User: Here are a bacterial GNAT family acetyltransferase and a minibinder designed against it. How does the starting design sit?

Target: MFTIKTDDLSHPAVQALVAYHISGMLEQSPPESSHALDVQKLRDPTVTFWSAWEGEQLAGIGALKMLDDEHCELKSMRTATEFLRRGVANQFLLHILGVARERGFQRISLETGTQPGFAACHHLYLKHGFVDCEPFADYQLDPNSRFMTMVL

Starting binder: MKYRFLELKNVELFESGGREIVGIFFKVEDDDGEERDLLLVAPFDPKKYGESEEDFREIAKKWARKQ

Expert: The structures and the effects of each substitution are all computed, not measured. The binder's third strand pairs with target residues 35 to 39 through backbone hydrogen bonds. Side chains from its three strands cover a neighbouring target helix, around Gln15 to Leu26, and its own helix contributes Trp63 against target Ala36.

User: Is binder Val41 to Thr predicted to be a gain, a loss or a wash?

Expert: A large loss, with no reliable placement of the binder. Val41, on the third strand, nestles against target Ala19, Ile22, Leu26 and His35, and pairs with the His35 backbone. Threonine is similar in shape, so the likely cost is burying a hydroxyl in a greasy patch.

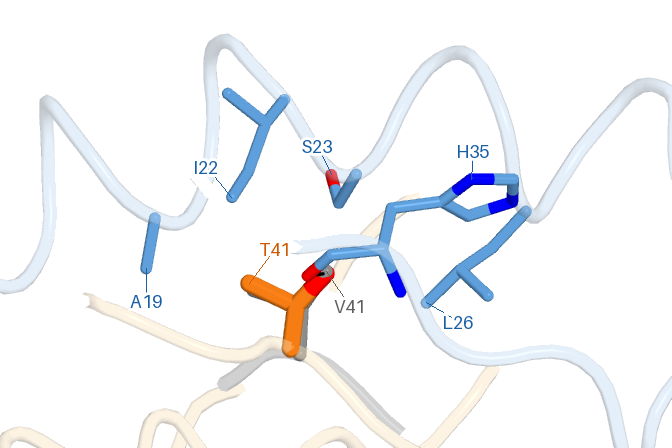
Val41 to Thr near target Ala19, Ile22, Leu26 and His35, with the old side chain gray, the new one orange and target residues blue. In every panel, a dashed line is a polar contact in that particular model; the discussion ignores those that don't recur across predictions.

User: What is the predicted effect of Leu39 to Met?

Expert: Decline, and a steep one. On the same strand, Leu39 lies against target Val18, Ala19 and Ile22 and pairs with the Leu37 backbone. The mutant has no dependable pose. Methionine is hydrophobic too, but its flexible, unbranched chain may fill this spot poorly.

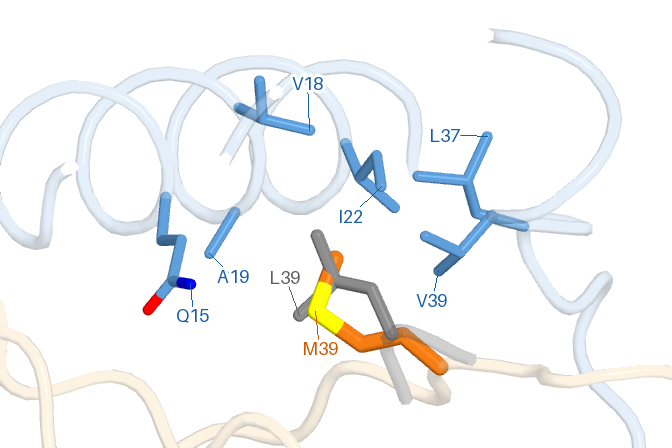
Leu39 to Met near target Val18, Ala19 and Ile22.

User: Is Phe25 to Leu a predicted upgrade or downgrade?

Expert: Neither, so the working design is still the original. Both side chains reach from the second strand to target Gln15, suggesting that the ring is dispensable.

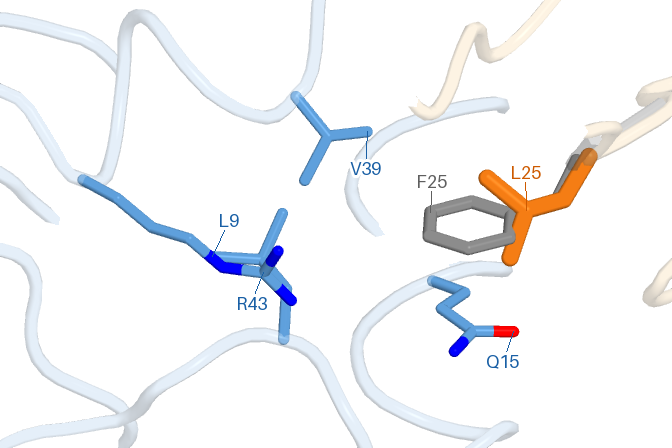
Phe25 to Leu near target Gln15 and Val39.

User: Is Phe14 to Asp expected to make the binder stick better?

Expert: No, far worse, and the pose becomes uncertain. Phe14, on the first strand, covers target Ala19, Tyr20 and Ser23. Aspartate probably leaves that surface exposed while adding a charge with no obvious partner.

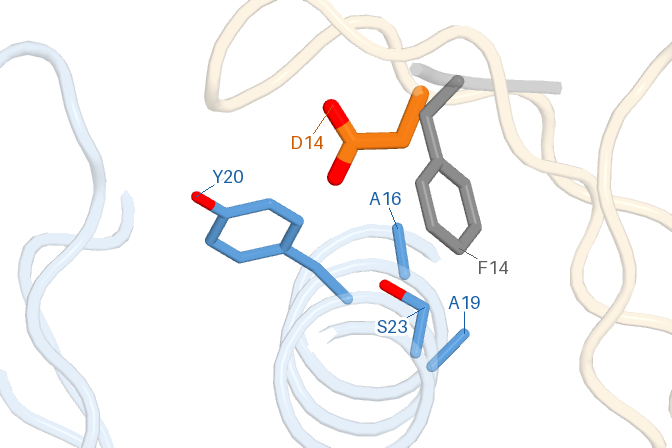
Phe14 to Asp near target Ala19, Tyr20 and Ser23.

User: Leu39 to Phe: predicted gain, loss or wash?

Expert: A heavy loss, with no trustworthy pose. The ring may be too bulky for leucine's place beside target Val18, Ala19 and Ile22, where crowding could disturb the strand pairing.

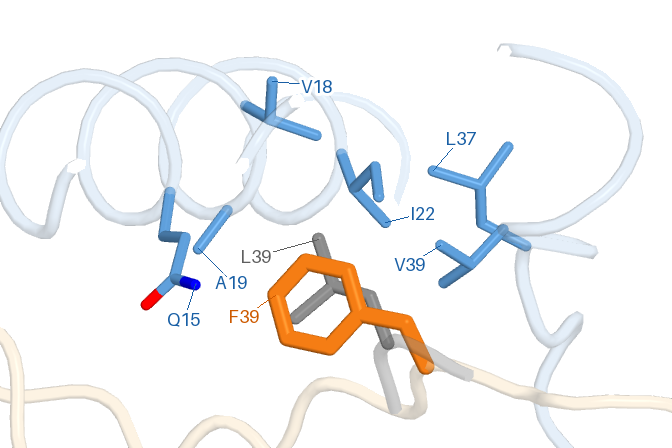
Leu39 to Phe near target Val18, Ala19 and Ile22.

User: What word describes the computed effect of Leu39 to Ile?

Expert: None, and leucine stays. Isoleucine preserves the contacts with target Val18, Ala19 and Ile22 and the Leu37 pairing, and also reaches target Val39. The site seems to suit a branched aliphatic side chain of this size.

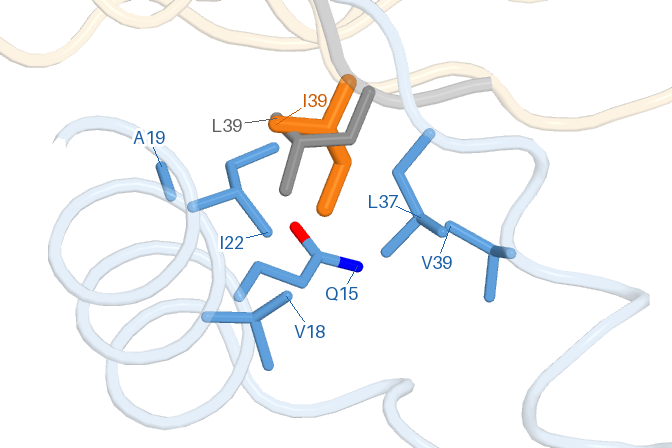
Leu39 to Ile near target Val18, Ala19, Ile22 and Val39.

User: Does Arg36 to Leu upgrade or downgrade predicted binding?

Expert: It is a major downgrade. Arg36, on the third strand, forms a salt bridge with target Asp38 and leans on Gln40. Leucine only grazes Asp38, and binder Val41 loses its packing against target His35. Losing the charge pair is the likeliest cause.

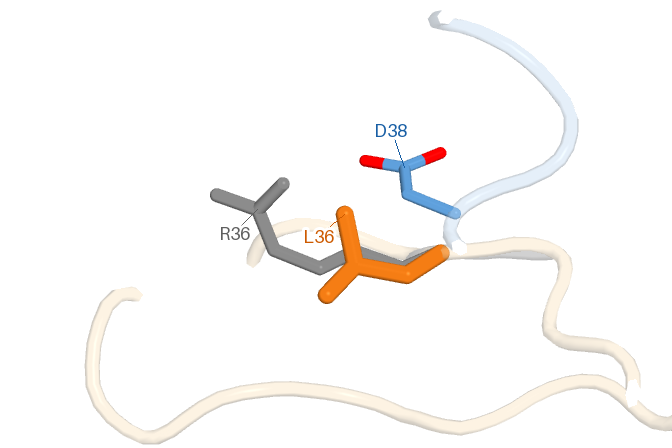
Arg36 to Leu near target Asp38, with the old binder overlaid on the new pose.

User: Would Asp37 to Phe tighten the modelled binding?

Expert: No, it stays about level, and aspartate is retained. This third-strand residue gives up its salt bridge to target Arg43, but keeps its backbone bond to target Val39, adds one to Gln40 and rests its ring on Val39. Either the changes offset each other or this salt bridge matters little.

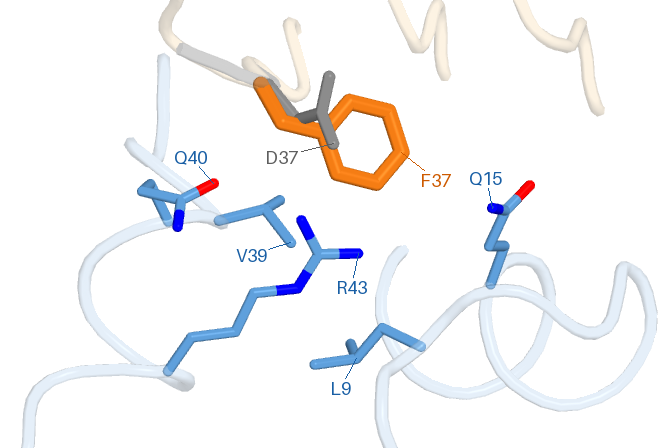
Asp37 to Phe near target Val39, Gln40 and Arg43.

User: Is Ala42 to Arg a computed gain, loss or wash?

Expert: A wash, so it is not kept. Ala42, on the third strand, brushes target loop residues Ser33 and Ser34. Arginine lies against Ser34 but forms no salt bridge, which may explain why its extra length adds nothing.

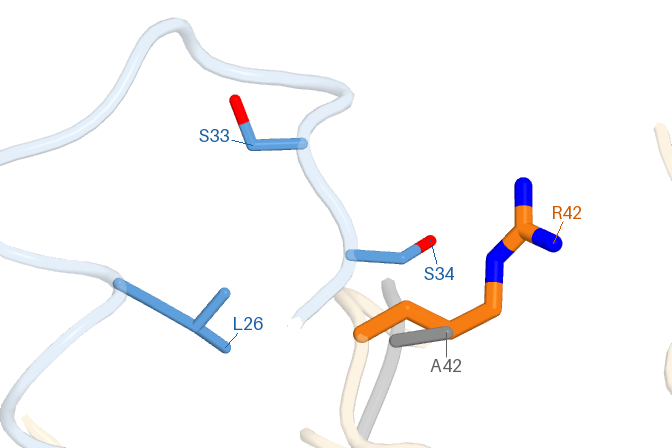
Ala42 to Arg near target Ser33 and Ser34.

User: Sum up the prediction for Leu39 to Asn.

Expert: Decline, a severe one, leaving no credible pose. Asparagine is close to leucine in shape, but its polar amide is presumably a poor partner for target Val18, Ala19 and Ile22.

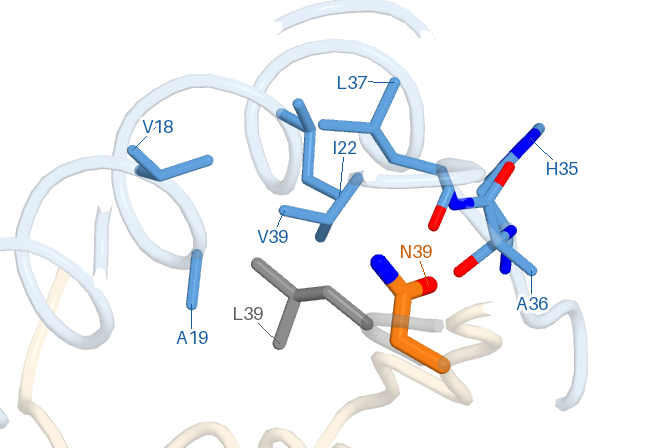
Leu39 to Asn near target Val18, Ala19 and Ile22, with the mutant overlaid on the earlier pose.

User: Pro43 to His: an expected upgrade or downgrade?

Expert: An upgrade, and this mutant becomes the working design. Pro43, on the third strand, touches target Glu32. Histidine instead rests against target Leu26 and Pro31 and hydrogen-bonds to the Leu26 backbone, which proline's side chain cannot do. That plausibly anchors the binder where the helix runs into a loop, although binder Arg19 loses its own bond to Leu26.

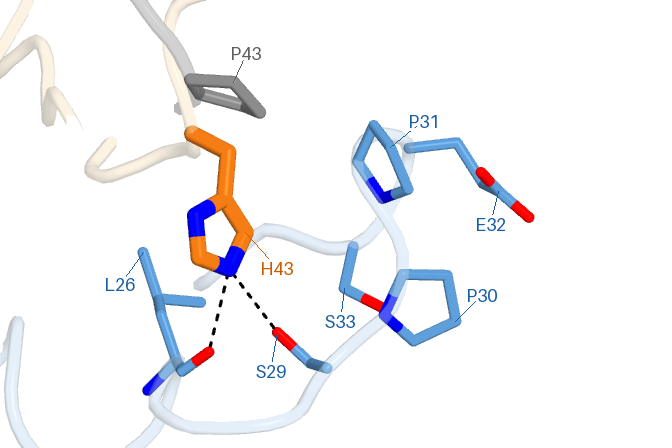
Pro43 to His near target Leu26, Pro31 and Glu32.

User: Does Ile21 to Phe strengthen predicted binding?

Expert: Yes, and it joins His43 in the working design. From the second strand, Ile21 reaches only target Ser23, whereas phenylalanine spans Ser23, Leu26 and Glu27. Binder Ser16, Gly17 and Arg19 also gain hydrogen bonds to Glu27, so the ring may help seat this whole corner.

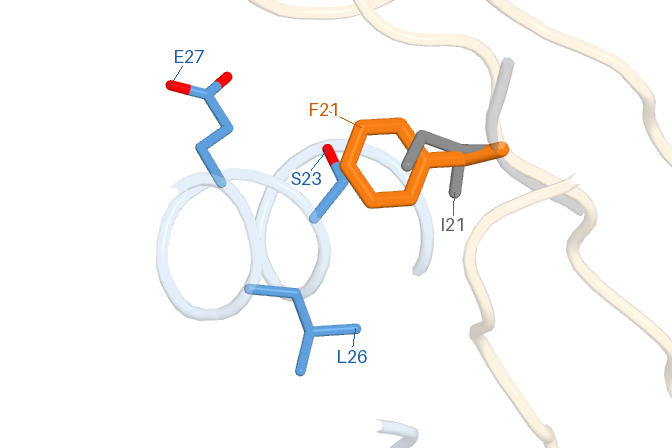
Ile21 to Phe near target Ser23, Leu26 and Glu27.

User: Gain, loss or wash in the prediction for Phe21 to Leu?

Expert: A large loss. Leucine just skims target Ser23 and no longer covers Leu26 or Glu27. Binder Ser16 and Gly17 lose their bonds to Glu27, and His43 its bond to Leu26. Like isoleucine, it appears to lack the reach of a ring.

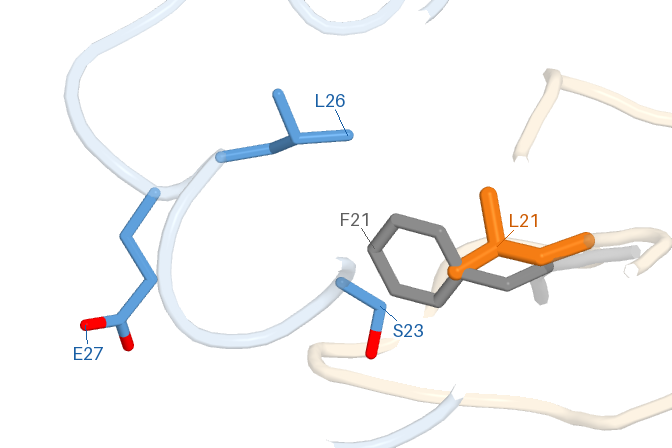
Phe21 to Leu near target Ser23, Leu26 and Glu27.

User: And a verdict on the modelled effect of Phe21 to Trp?

Expert: None, so phenylalanine remains. Tryptophan still covers target Ser23 and Leu26, though its Glu27 contact goes, along with the bonds from binder Ser16 and Gly17. Aromatic coverage of the helix may therefore count for more than those bonds.

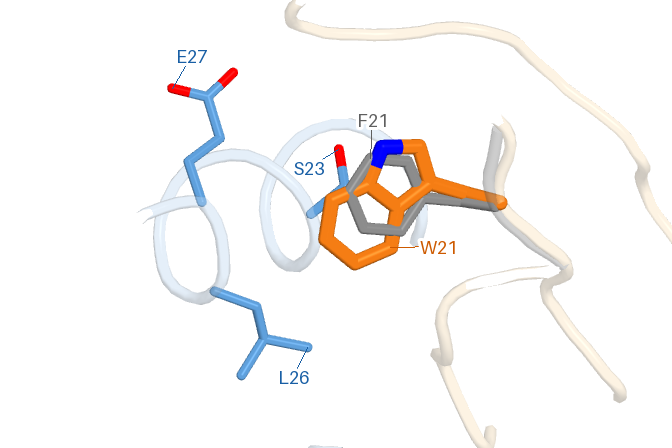
Phe21 to Trp near target Ser23, Leu26 and Glu27.

User: Is Phe25 to Arg computed as an upgrade or a downgrade?

Expert: A sharp downgrade. In the working design, Phe25 lies against target Gln15 and Val39. Arginine keeps the Val39 contact and hydrogen-bonds to Gln15, while binder Asn10 loses its bond to Gln15. Since leucine was tolerated earlier, the position seems to prefer hydrophobic packing to a charged group.

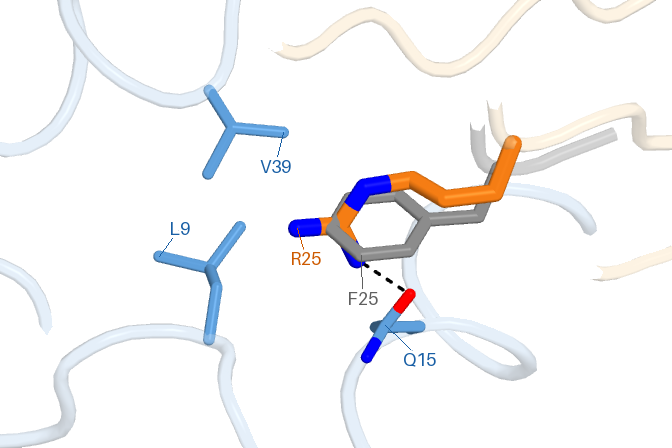
Phe25 to Arg near target Gln15 and Val39.

User: Should Leu38 to Ala improve binding, going by the predictions?

Expert: No, it makes it much worse. Leu38, on the third strand, sits against target Asp38, while alanine makes only glancing contact with target Leu37 and Val39. Binder Phe25 also loses target Val39. New contacts, including a bond from binder Tyr3 to Asp38, do not compensate, suggesting that leucine's bulk supports the paired strands.

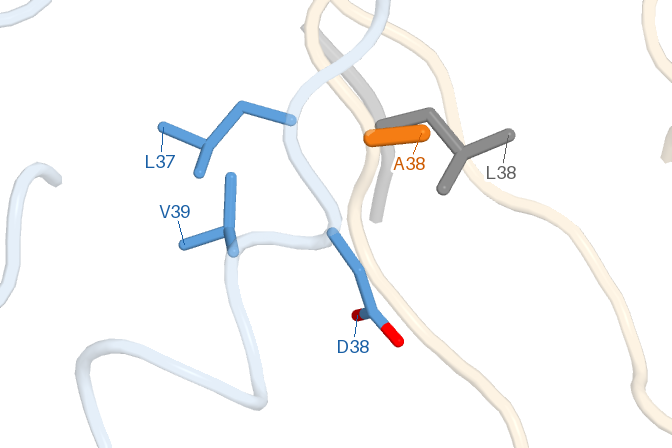
Leu38 to Ala near target Leu37, Asp38 and Val39.

User: Does Glu12 to Phe come out as a predicted gain, loss or wash?

Expert: A gain, and it enters the working design. Glu12, on the first strand, touches only target Ala16, whereas phenylalanine spreads over Pro12, Gln15 and Ala16. Other contacts are unchanged, so covering more of this uncharged surface is the probable benefit.

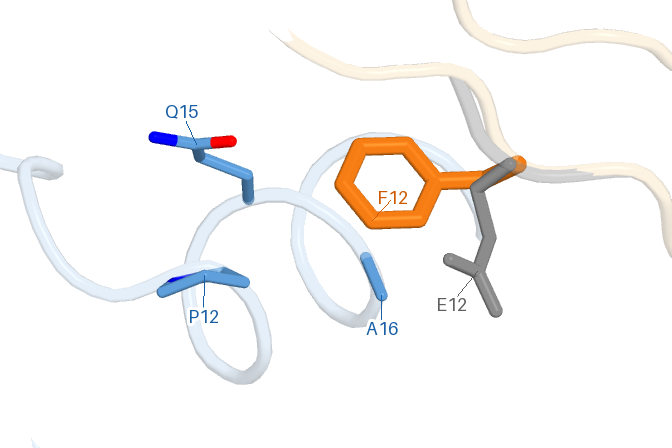
Glu12 to Phe near target Pro12, Gln15 and Ala16.

User: What is the expected consequence of Leu40 to Asn?

Expert: Decline, so leucine stays. This third-strand residue has only faint contact with target Ser34, His35 and Ala36. Asparagine settles against Ala36, but binder Trp63 loses its contact there. Leucine may help position Trp63, though the contacts alone do not settle it.

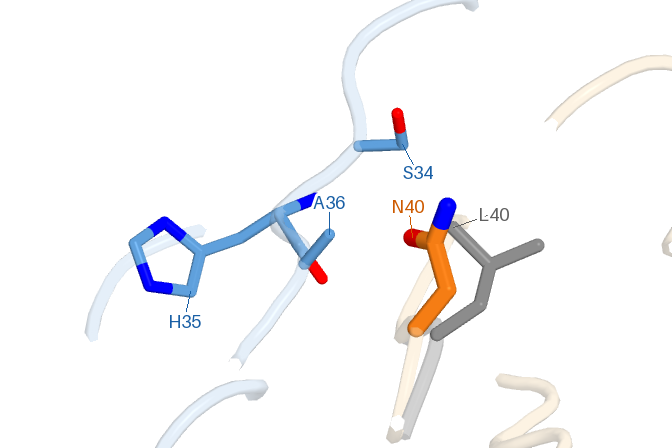
Leu40 to Asn near target Ser34, His35 and Ala36.

User: Which design comes out best, and what does this target want?

Expert: The best carries Pro43 to His, Ile21 to Phe and Glu12 to Phe. It has a confidently modelled interface and is predicted to bind far better than the starting design.

Final binder: MKYRFLELKNVFLFESGGREFVGIFFKVEDDDGEERDLLLVAHFDPKKYGESEEDFREIAKKWARKQ

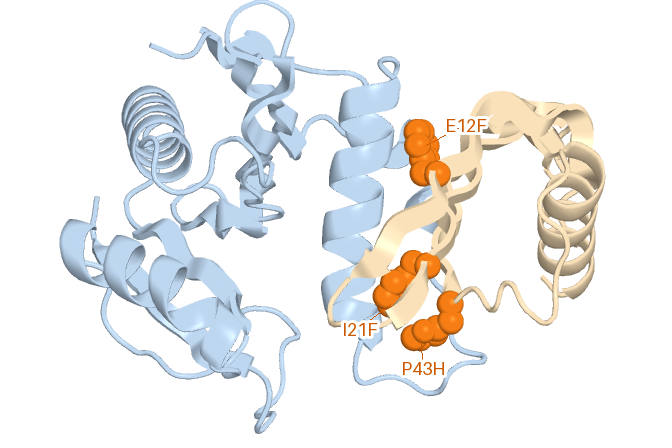
The final complex, with the target pale blue, the binder pale orange and side chains that differ from the start as orange spheres.

The predictions favor a binder strand paired with target residues 35 to 39, with closely fitting hydrophobic side chains against the adjacent helix: valine at binder position 41 and leucine or isoleucine at 39. Along that helix they favor phenylalanine at binder positions 12 and 14, phenylalanine or tryptophan at 21, and phenylalanine or leucine at 25. Binder His43 suits the backbone around target Leu26, binder Arg36 complements target Asp38, and leucines at binder positions 38 and 40 are worth keeping. Positions 37 and 42 look more permissive.

They disfavor the polar or charged replacements tried at binder positions 14, 25, 39, 40 and 41, smaller side chains at 21 and 38, and removing the charge at 36. At position 39 even methionine and phenylalanine fare poorly, so shape appears to matter alongside hydrophobicity.